Reading the interface of an antibody Fv against a Bacillus Cna B-type domain

A glutamate in one of the target's loops stood out at this site, because the starting Fv surrounded it with a tyrosine and two arginines. The target was a Cna B-type domain-containing protein from Bacillus, and the site ran from that loop across neighbouring strands. All structures and binding effects here were computed estimates that would still need confirming by experiment.

Target sequence: PVAGYESKVSGTDITNTKVAKLTVEGTKTWNDNQATDRPSSIKVDLLQNGKVVDIKEVTAETNWKYTFEKLQAYDAEGKAYKYGVKEQPVAGYESKVKGYDITNTKVGET

Starting Fv: VH: EVQLQQSGPELVKPGASVKISCKTSGYSFTNSYIYWVKQSLGKSLEWIGGNYAGNGYPTYKQFFKGKATLTVDKSSSTAYMELRSLTSEDSAVYYCARRSLTIRERDEFWGQGTSVTVSS VL: DIVMTQSQKFMSTSVGDRVSVTCKSSQNIRNDVAWYQQKPGQSPKALIYSASKRYSGVPDHFTGSGSGTDFTLTISNVQSADLAEYFCQQTRSASRTFGGGTKLEIK

Computed backbone of the complex, before any changes:
Amino acid sequence: PVAGYESKVSGTDITNTKVAKLTVEGTKTWNDNQATDRPSSIKVDLLQNGKVVDIKEVTAETNWKYTFEKLQAYDAEGKAYKYGVKEQPVAGYESKVKGYDITNTKVGET
Amino acid sequence: EVQLQQSGPELVKPGASVKISCKTSGYSFTNSYIYWVKQSLGKSLEWIGGNYAGNGYPTYKQFFKGKATLTVDKSSSTAYMELRSLTSEDSAVYYCARRSLTIRERDEFWGQGTSVTVSS
Amino acid sequence: DIVMTQSQKFMSTSVGDRVSVTCKSSQNIRNDVAWYQQKPGQSPKALIYSASKRYSGVPDHFTGSGSGTDFTLTISNVQSADLAEYFCQQTRSASRTFGGGTKLEIK
């Protein structure tokens, strides 16, 4: 077997398929001066090649951290997937994503 | 099928410690928040704290900081609560519960409870 | 800590009735309320989250409502299997708190 591949045997033929698992991890940060109207949860979309493929609720219970584990790194043709995250809209906040980290800034505050 | 199996009853002396286990099956362990609840006889439910099973991060109710230590072991899909410096006020049934973090699979399952009795 | 108050400790009803279990929070918690059912001798079971949303497998005769500080669990067409104690829980803060519970008895 080759690292990052699964081997399949059919008769005398061997086919290697790229199989790699990766993890997307991120942290949610709040620029809101500990606002009392901060939502108790937010939703993070996992994007695979621009399409939403998973959604997780993120709260203070996880210290505003989230993971998406055991993601396929490559499609069936061996091309690498592009993964991203975005936050579903939160009223009163502007959301910025850097890498897999999300920061919300309360609209109209410094 | 989701199951949470807790360790058996504990009869202990004041000042001792106990460690309660909550073995889980039938779901992705790391996609879970696992938490603990105390129920004393004739009293309501008290939330103790929990772990994000993905990274083990613990969250505690302030009253239980220093009393309880919450950990997870991903390799065995098991959560643990250790209670230290036990007194008669710690006698209760303790439950673990698991909540899915995936929106489309929003569910919650509870263990059967573990009775802890502290007596001299 | 956010205090959750269930002023009715006991309620009595009959099969087929409609009953409302109420819960008040000590501060505005928006819709961050869950409801739990505990039948005699059993572990609690989650019924409602986010004030009004049912967990999977929860019968639709359980309805949650309210926002802010006042919340209600309504049980329509009460069945004998609904004999239980009902607890509200605030989910606004990471440090959860439960109400004191309301025992529903069926005549």

Numbering runs sequentially along each chain. Binder residues carry VH or VL, and all others belong to the target. That glutamate was Glu61, met by VH Tyr33, VH Arg99 and VL Arg96, while CDR-H3 lay along the strand bearing Lys56 and Glu57. Each round was built on the best design so far, the incumbent, and compared with it.

Round 1 combined VH L101P with VL T91N. VH Leu101 had made a backbone-to-backbone hydrogen bond with Glu57, and VL Thr91 had grazed Ser40. The sequence containing both swaps was predicted to bind far more loosely. No reliable pose emerged. Proline lacks a backbone NH and could have disrupted the pairing with the strand, though the VL swap may also have contributed.

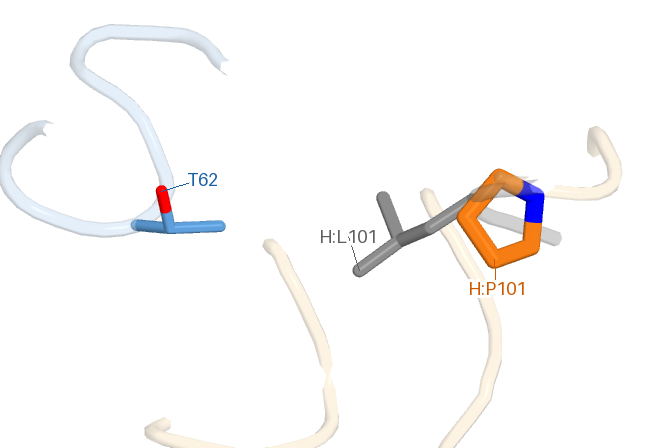
VH L101P near Thr62, with the old side chain in gray, the new one in orange and target residues in blue. Here and below, any dashes link polar atoms that lie close in one sampled model; only those that persist from model to model count as bonds in the text.

Round 2 tried VL K53N, replacing a lysine that sat near the like charge of Lys43. The swap likely made the binder neither tighter nor looser, and it was not kept. The asparagine found no steady partner, and VL Arg96 stopped packing against Glu61. Any repulsion between the lysines had apparently cost little.

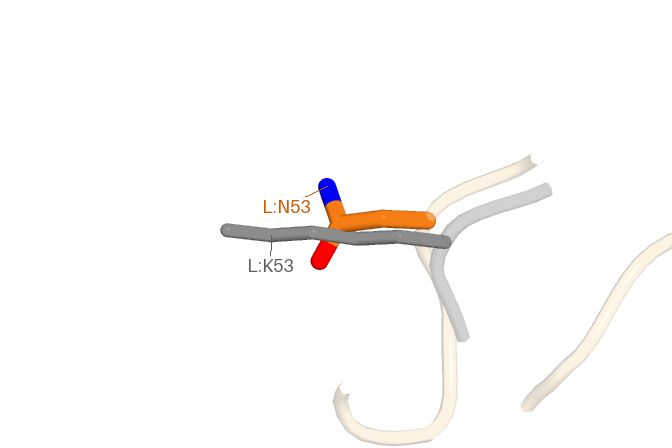
VL K53N, with no target residue close enough to draw.

Round 3 paired VL R92Q with VL A94W. The arginine had hydrogen-bonded to the backbone of Thr36 and Arg38, and the alanine had rested on Ala60. What the pair produced was much weaker predicted binding. The complex could not be placed with confidence. Glutamine may have fallen short of the loop, or tryptophan may have crowded a space suited to a methyl group.

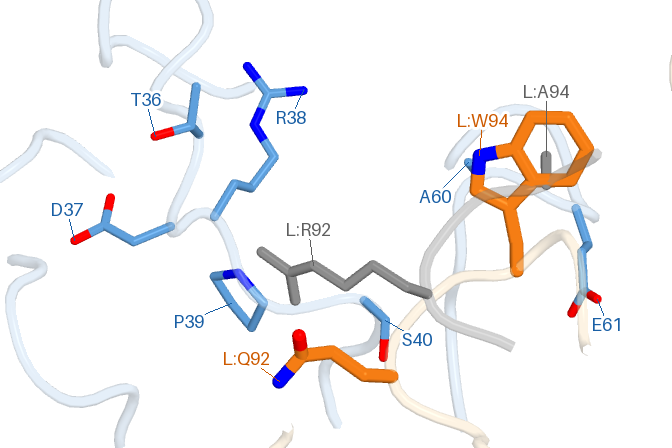
VL R92Q and A94W with Thr36 to Ser40, Ala60 and Glu61.

Round 4 made VH T102R, where threonine had only brushed Asp54, Ile55 and Lys56. The resulting sequence bound far more tightly in the model and became the incumbent. Arginine formed a salt bridge with Asp54 and packed against Lys56. Its length probably let it lie along the lysine while delivering a positive charge to a carboxylate that threonine could not engage.

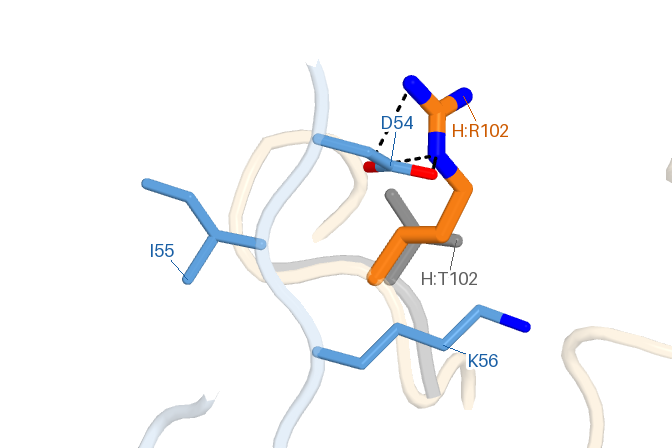
VH T102R with Asp54, Ile55 and Lys56.

Round 5 brought VH Y57H and VH R106G. The tyrosine had covered Thr62 and Asn63, while the arginine had formed a salt bridge with Glu57, close to Lys43. Together they likely made a much looser binder. Histidine kept only Asn63, glycine held nothing, and VH Ile103 lost its packing on Glu57. VH Arg104 gained a hydrogen bond to the Val53 backbone, evidently too little to offset trimming two contacting side chains.

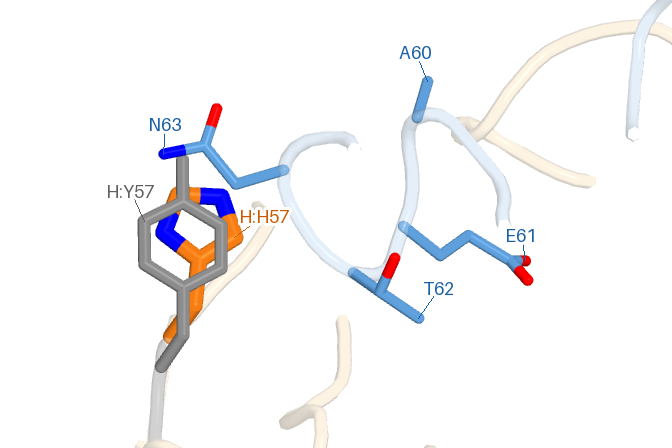
VH Y57H with Ala60, Glu61, Thr62 and Asn63.

Round 6 joined VH N55D to VL K53N. VH Asn55 had barely reached Lys65, and VL Lys53 had no steady contact in this incumbent. The pair gave tighter predicted binding, and both swaps were carried forward. Neither new residue made a firm contact, but VH Tyr57 picked up Glu61 and VH Arg104 bonded to the Val53 backbone. Since K53N had been neutral earlier, attraction between the aspartate and Lys65 was a plausible but unproven explanation.

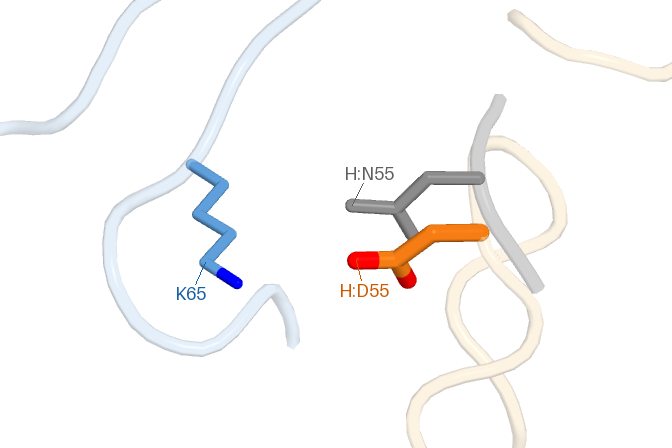
VH N55D beside Lys65.

Round 7 tried VH D55Q on that aspartate at the fringe of Lys65. The glutamine version was computed to bind more loosely. It packed on Thr67, but VH Thr30 lost its hydrogen bond to Glu69 and VH Tyr57 let go of Glu61. With both neutral amides faring worse, a negative charge seemed useful here even without a steady salt bridge.

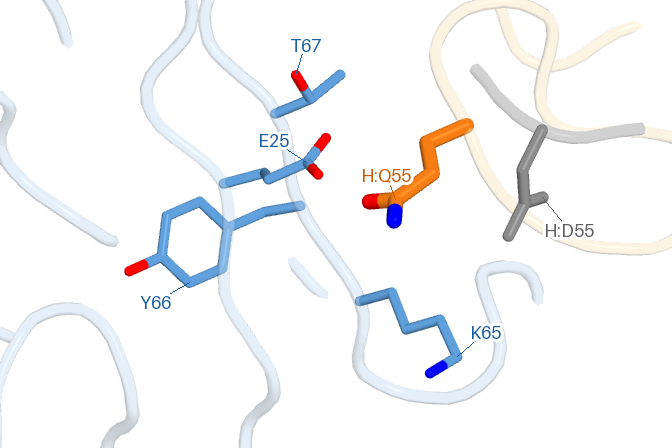
VH D55Q with Glu25, Lys65, Tyr66 and Thr67.

Round 8 combined VH S100Y and VH I103L. The serine had skimmed Glu57, whereas the isoleucine had packed on Lys43, Ile55, Lys56 and Glu57 and paired with the Ile55 backbone. These swaps were expected to loosen the binder greatly. No dependable pose was found. Beta-branched isoleucine favors an extended backbone, which leucine may have supported less well, but the added bulk of tyrosine was an equally possible cause.

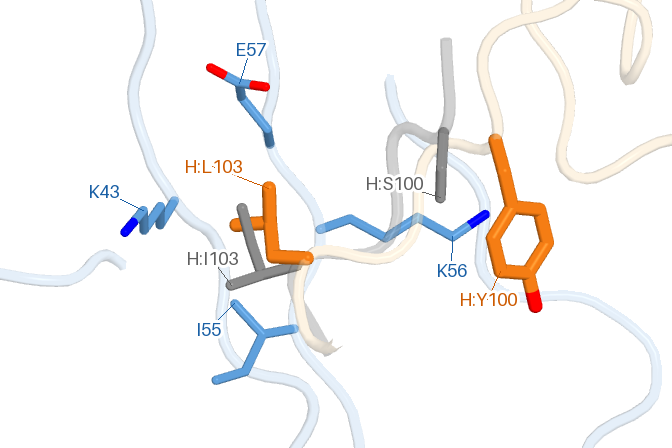
VH I103L and S100Y with Lys43, Ile55, Lys56 and Glu57.

Round 9 made VH L101Q and VL A94H. The leucine now touched Thr62 besides pairing with Glu57, and the alanine lay at the edge of Ala60 and Glu61. The result was far weaker modelled binding. Glutamine kept the backbone bond, packed on Lys56 and Tyr66, and hydrogen-bonded to Thr62 and the Lys65 backbone, while histidine packed on Ala60. However, VH Arg99 lost its salt bridge to Glu57. The new polar contacts may not have repaid the cost of shedding water, though neither swap was isolated.

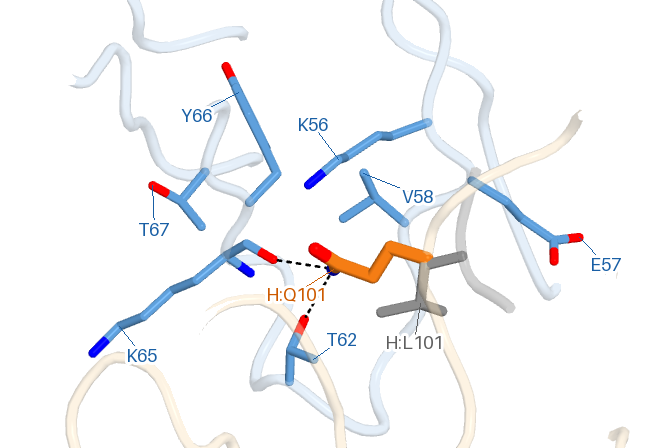
VH L101Q with Lys56, Glu57, Thr62, Lys65 and Tyr66.

Round 10 was the reversion VH R102T, at the arginine that packed and formed a salt bridge with Asp54. The sequence containing it was predicted to bind more loosely. Threonine again only brushed Asp54 through Lys56, supporting the earlier reading that reach and charge mattered here.

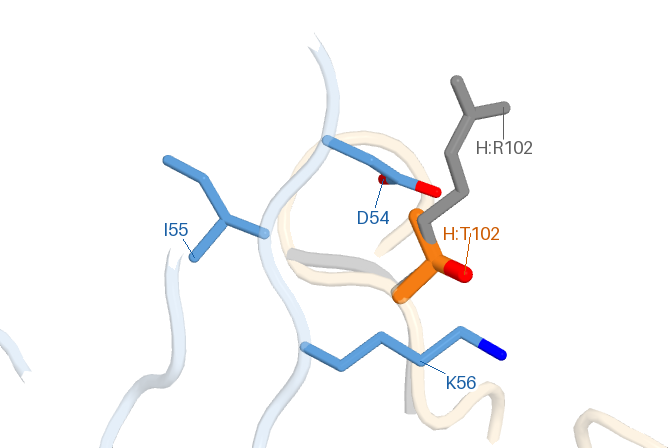
VH R102T with Asp54, Ile55 and Lys56.

Round 11 paired VH R104V with VH R106Y. The first arginine had bonded to the Val53 backbone, and the second had bridged to Glu57. The pair likely left binding about as tight as before, so the incumbent stayed. Valine merely grazed Asp54, while tyrosine packed on Glu57 and hydrogen-bonded to it. Unless the effects cancelled, the Val53 bond was dispensable and a neutral donor could serve Glu57.

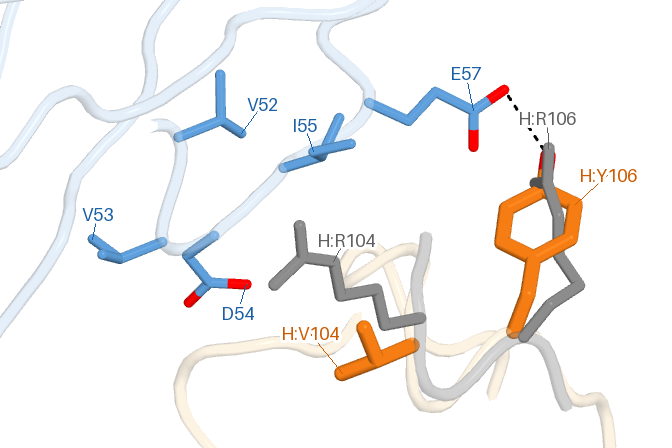
VH R104V and R106Y with Val52 to Ile55 and Glu57.

Round 12 tried VH Y52L and VL T91K. The tyrosine had packed on Thr62 and bonded to the Thr67 backbone, and the threonine had hardly touched Ser40. What they produced was weaker predicted binding. Leucine packed on Thr62, Lys65 and Tyr66 but could not make the hydrogen bond, and lysine remained marginal. The missing hydroxyl was a reasonable suspect, although several neighbouring contacts also shifted.

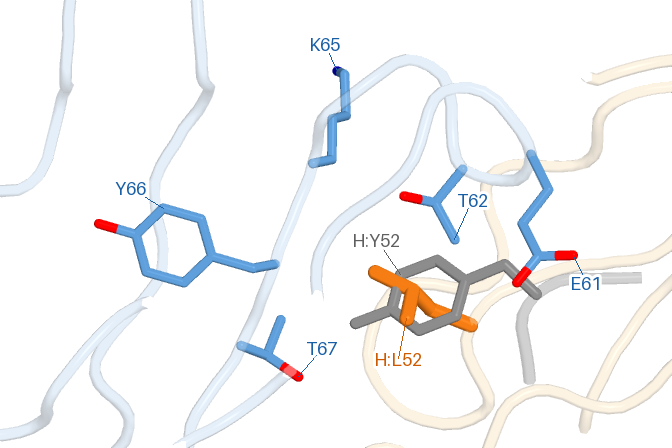
VH Y52L with Glu61, Thr62, Lys65, Tyr66 and Thr67.

Round 13 brought VH N31S and VH G54A. The asparagine had hydrogen-bonded to Lys56, and the glycine had barely met Thr67. This sequence bound more tightly in the model and took over as incumbent. Serine kept the Lys56 bond, and alanine stayed peripheral. VH Tyr52 gained packing on Lys65, and VH Arg102 moved its packing from Asp54 to Lys56. Alanine may have steadied CDR-H2, but the contacts did not clearly explain the gain or credit either swap.

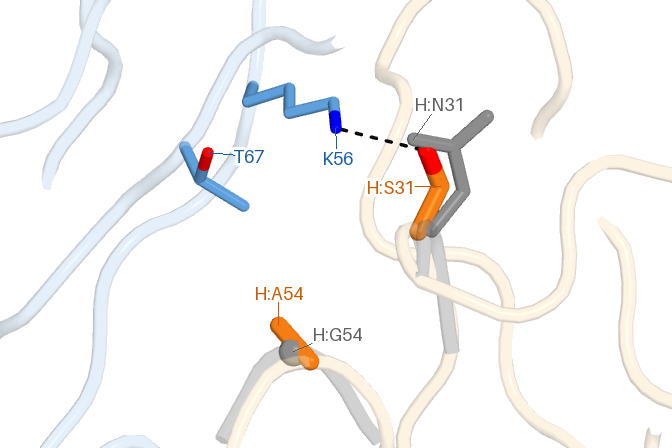
VH N31S and G54A with Lys56 and Thr67.

Round 14 made VH L101K alone, where leucine had paired with Glu57 and packed on Thr62. The swap likely made the binder much looser. Lysine kept the backbone bond and added a hydrogen bond to Thr59 and a salt bridge with Glu61, but the Thr62 packing went, as did VH Tyr57's contact with Glu61. With two arginines already serving that glutamate, another charge was probably a poor trade for nonpolar contact.

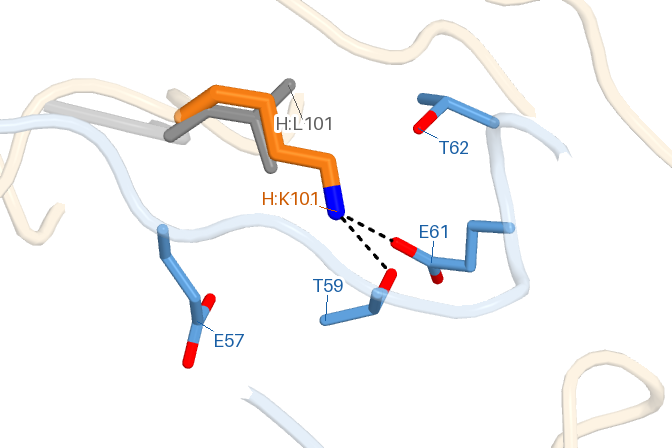
VH L101K with Glu57, Thr59, Glu61 and Thr62.

Round 15 combined VH S31A, at the serine bonded to Lys56, with VH I103Y, at the isoleucine nestled against Lys43 and Ile55 through Glu57. The computed outcome was far weaker binding. The pose shifted, and neither new residue held a steady contact. The bond from VH Tyr52 to Thr67 and a salt bridge from VH Lys74 to Glu69 also disappeared. Tyrosine may have been too large for the isoleucine's seat, though the lost serine hydroxyl could have mattered too.

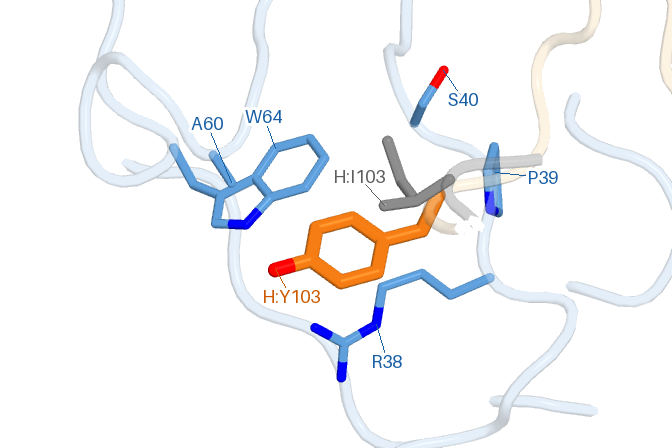
VH I103Y, with the old binder laid onto the new pose, near Arg38, Pro39, Ser40, Ala60 and Trp64.

Round 16 paired VH Y52F with VH L101W. Both old residues had packed on Thr62, with the tyrosine also touching Lys65 and bonding to Thr67, and the leucine pairing with Glu57. The sequence containing them was predicted to bind far more loosely. Phenylalanine spread over Thr62 and Lys65 through Thr67 without the hydrogen bond. Tryptophan kept the backbone pairing and packed on Glu57 and Thr62, but VH Ser31 lost Lys56. The missing hydroxyl, crowding by the indole, or both could have been responsible.

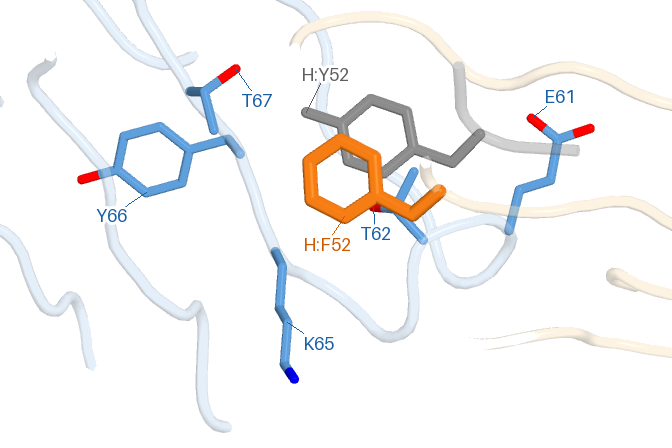
VH Y52F with Glu61, Thr62, Lys65, Tyr66 and Thr67.

Round 17 tried VH L101F by itself, at the same leucine between Glu57 and Thr62. It likely made a looser binder. Phenylalanine retained both contacts and reached Lys56, and VH Asp55 gained a salt bridge with Lys65. Yet VH Ser31 and VH Tyr52 lost their hydrogen bonds to Lys56 and Thr67. Staying nonpolar seemed less costly than introducing lysine, but the ring probably displaced its neighbours.

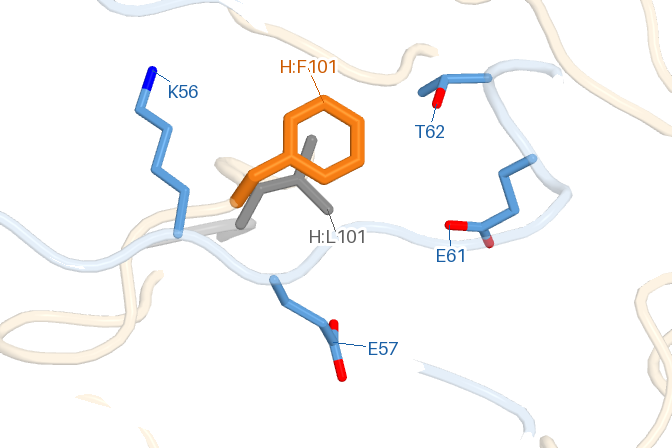
VH L101F with Lys56, Glu57, Glu61 and Thr62.

Round 18 joined VH S31T and VH L101N, replacing the serine bonded to Lys56 and the leucine that met Glu57 and Thr62. What they produced was much weaker predicted binding. Threonine only grazed Lys56 and Glu69. Asparagine packed on Lys56 and added a bond to the Glu57 backbone but left Thr62, and VH Lys74 lost Glu69. This fitted a preference for leucine, though the lost Lys56 hydrogen bond could have shared the blame.

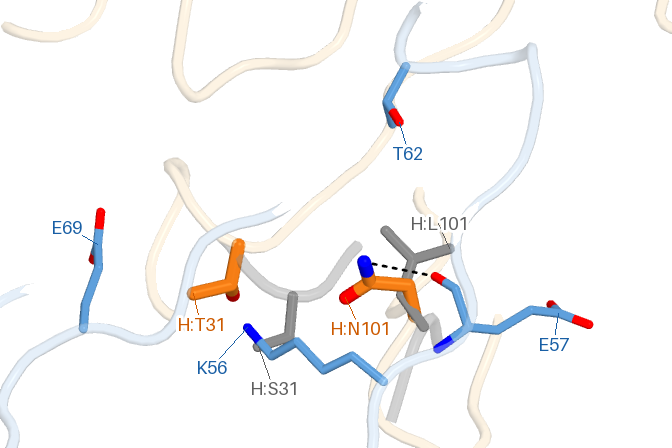
VH L101N and S31T with Lys56, Glu57, Thr62 and Glu69.

The best design overall was the incumbent from round 13, carrying VH N31S, G54A, N55D and T102R plus VL K53N. Its interface was modelled with confidence, and it was predicted to bind far more tightly than the start.

Final Fv: VH: EVQLQQSGPELVKPGASVKISCKTSGYSFTSSYIYWVKQSLGKSLEWIGGNYAADGYPTYKQFFKGKATLTVDKSSSTAYMELRSLTSEDSAVYYCARRSLRIRERDEFWGQGTSVTVSS VL: DIVMTQSQKFMSTSVGDRVSVTCKSSQNIRNDVAWYQQKPGQSPKALIYSASNRYSGVPDHFTGSGSGTDFTLTISNVQSADLAEYFCQQTRSASRTFGGGTKLEIK

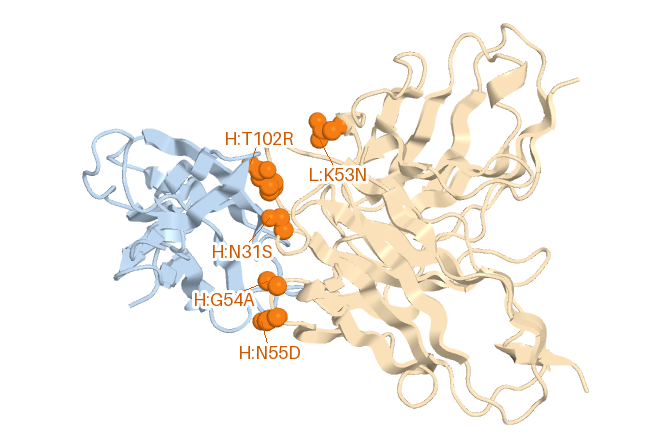
The whole final complex, with the target in pale blue, the binder in pale orange and side chains that differ from the start as orange spheres.

Taken together, the predictions favored a CDR-H3 paired backbone to backbone with Ile55 and Glu57, using medium-sized aliphatic side chains at VH Leu101 and VH Ile103. The clearest gain came from a long, positive side chain at VH 102 reaching Asp54. Glu61 was held by VH Arg99 and VL Arg96 with VH Tyr33 and Tyr57 alongside, and Glu57 accepted arginine or apparently tyrosine at VH 106.

Around that core, the favored design kept VH Tyr52's hydroxyl on the Thr67 backbone, a small hydrogen-bonding residue at VH 31 for Lys56, and an acid at VH 55 near Lys65. VH Thr30 and Lys74 met Glu69, while VL Arg92 and Asp32 held the loop from Thr36 to Ser40, though none of these was tested alone. The predictions argued against charge or aromatic bulk at VH 101 and, from paired swaps only, against proline or amides there, replacing VH Ile103, or enlarging VL Ala94. Extra contacts repeatedly failed to help when they came at the expense of ones that already fitted.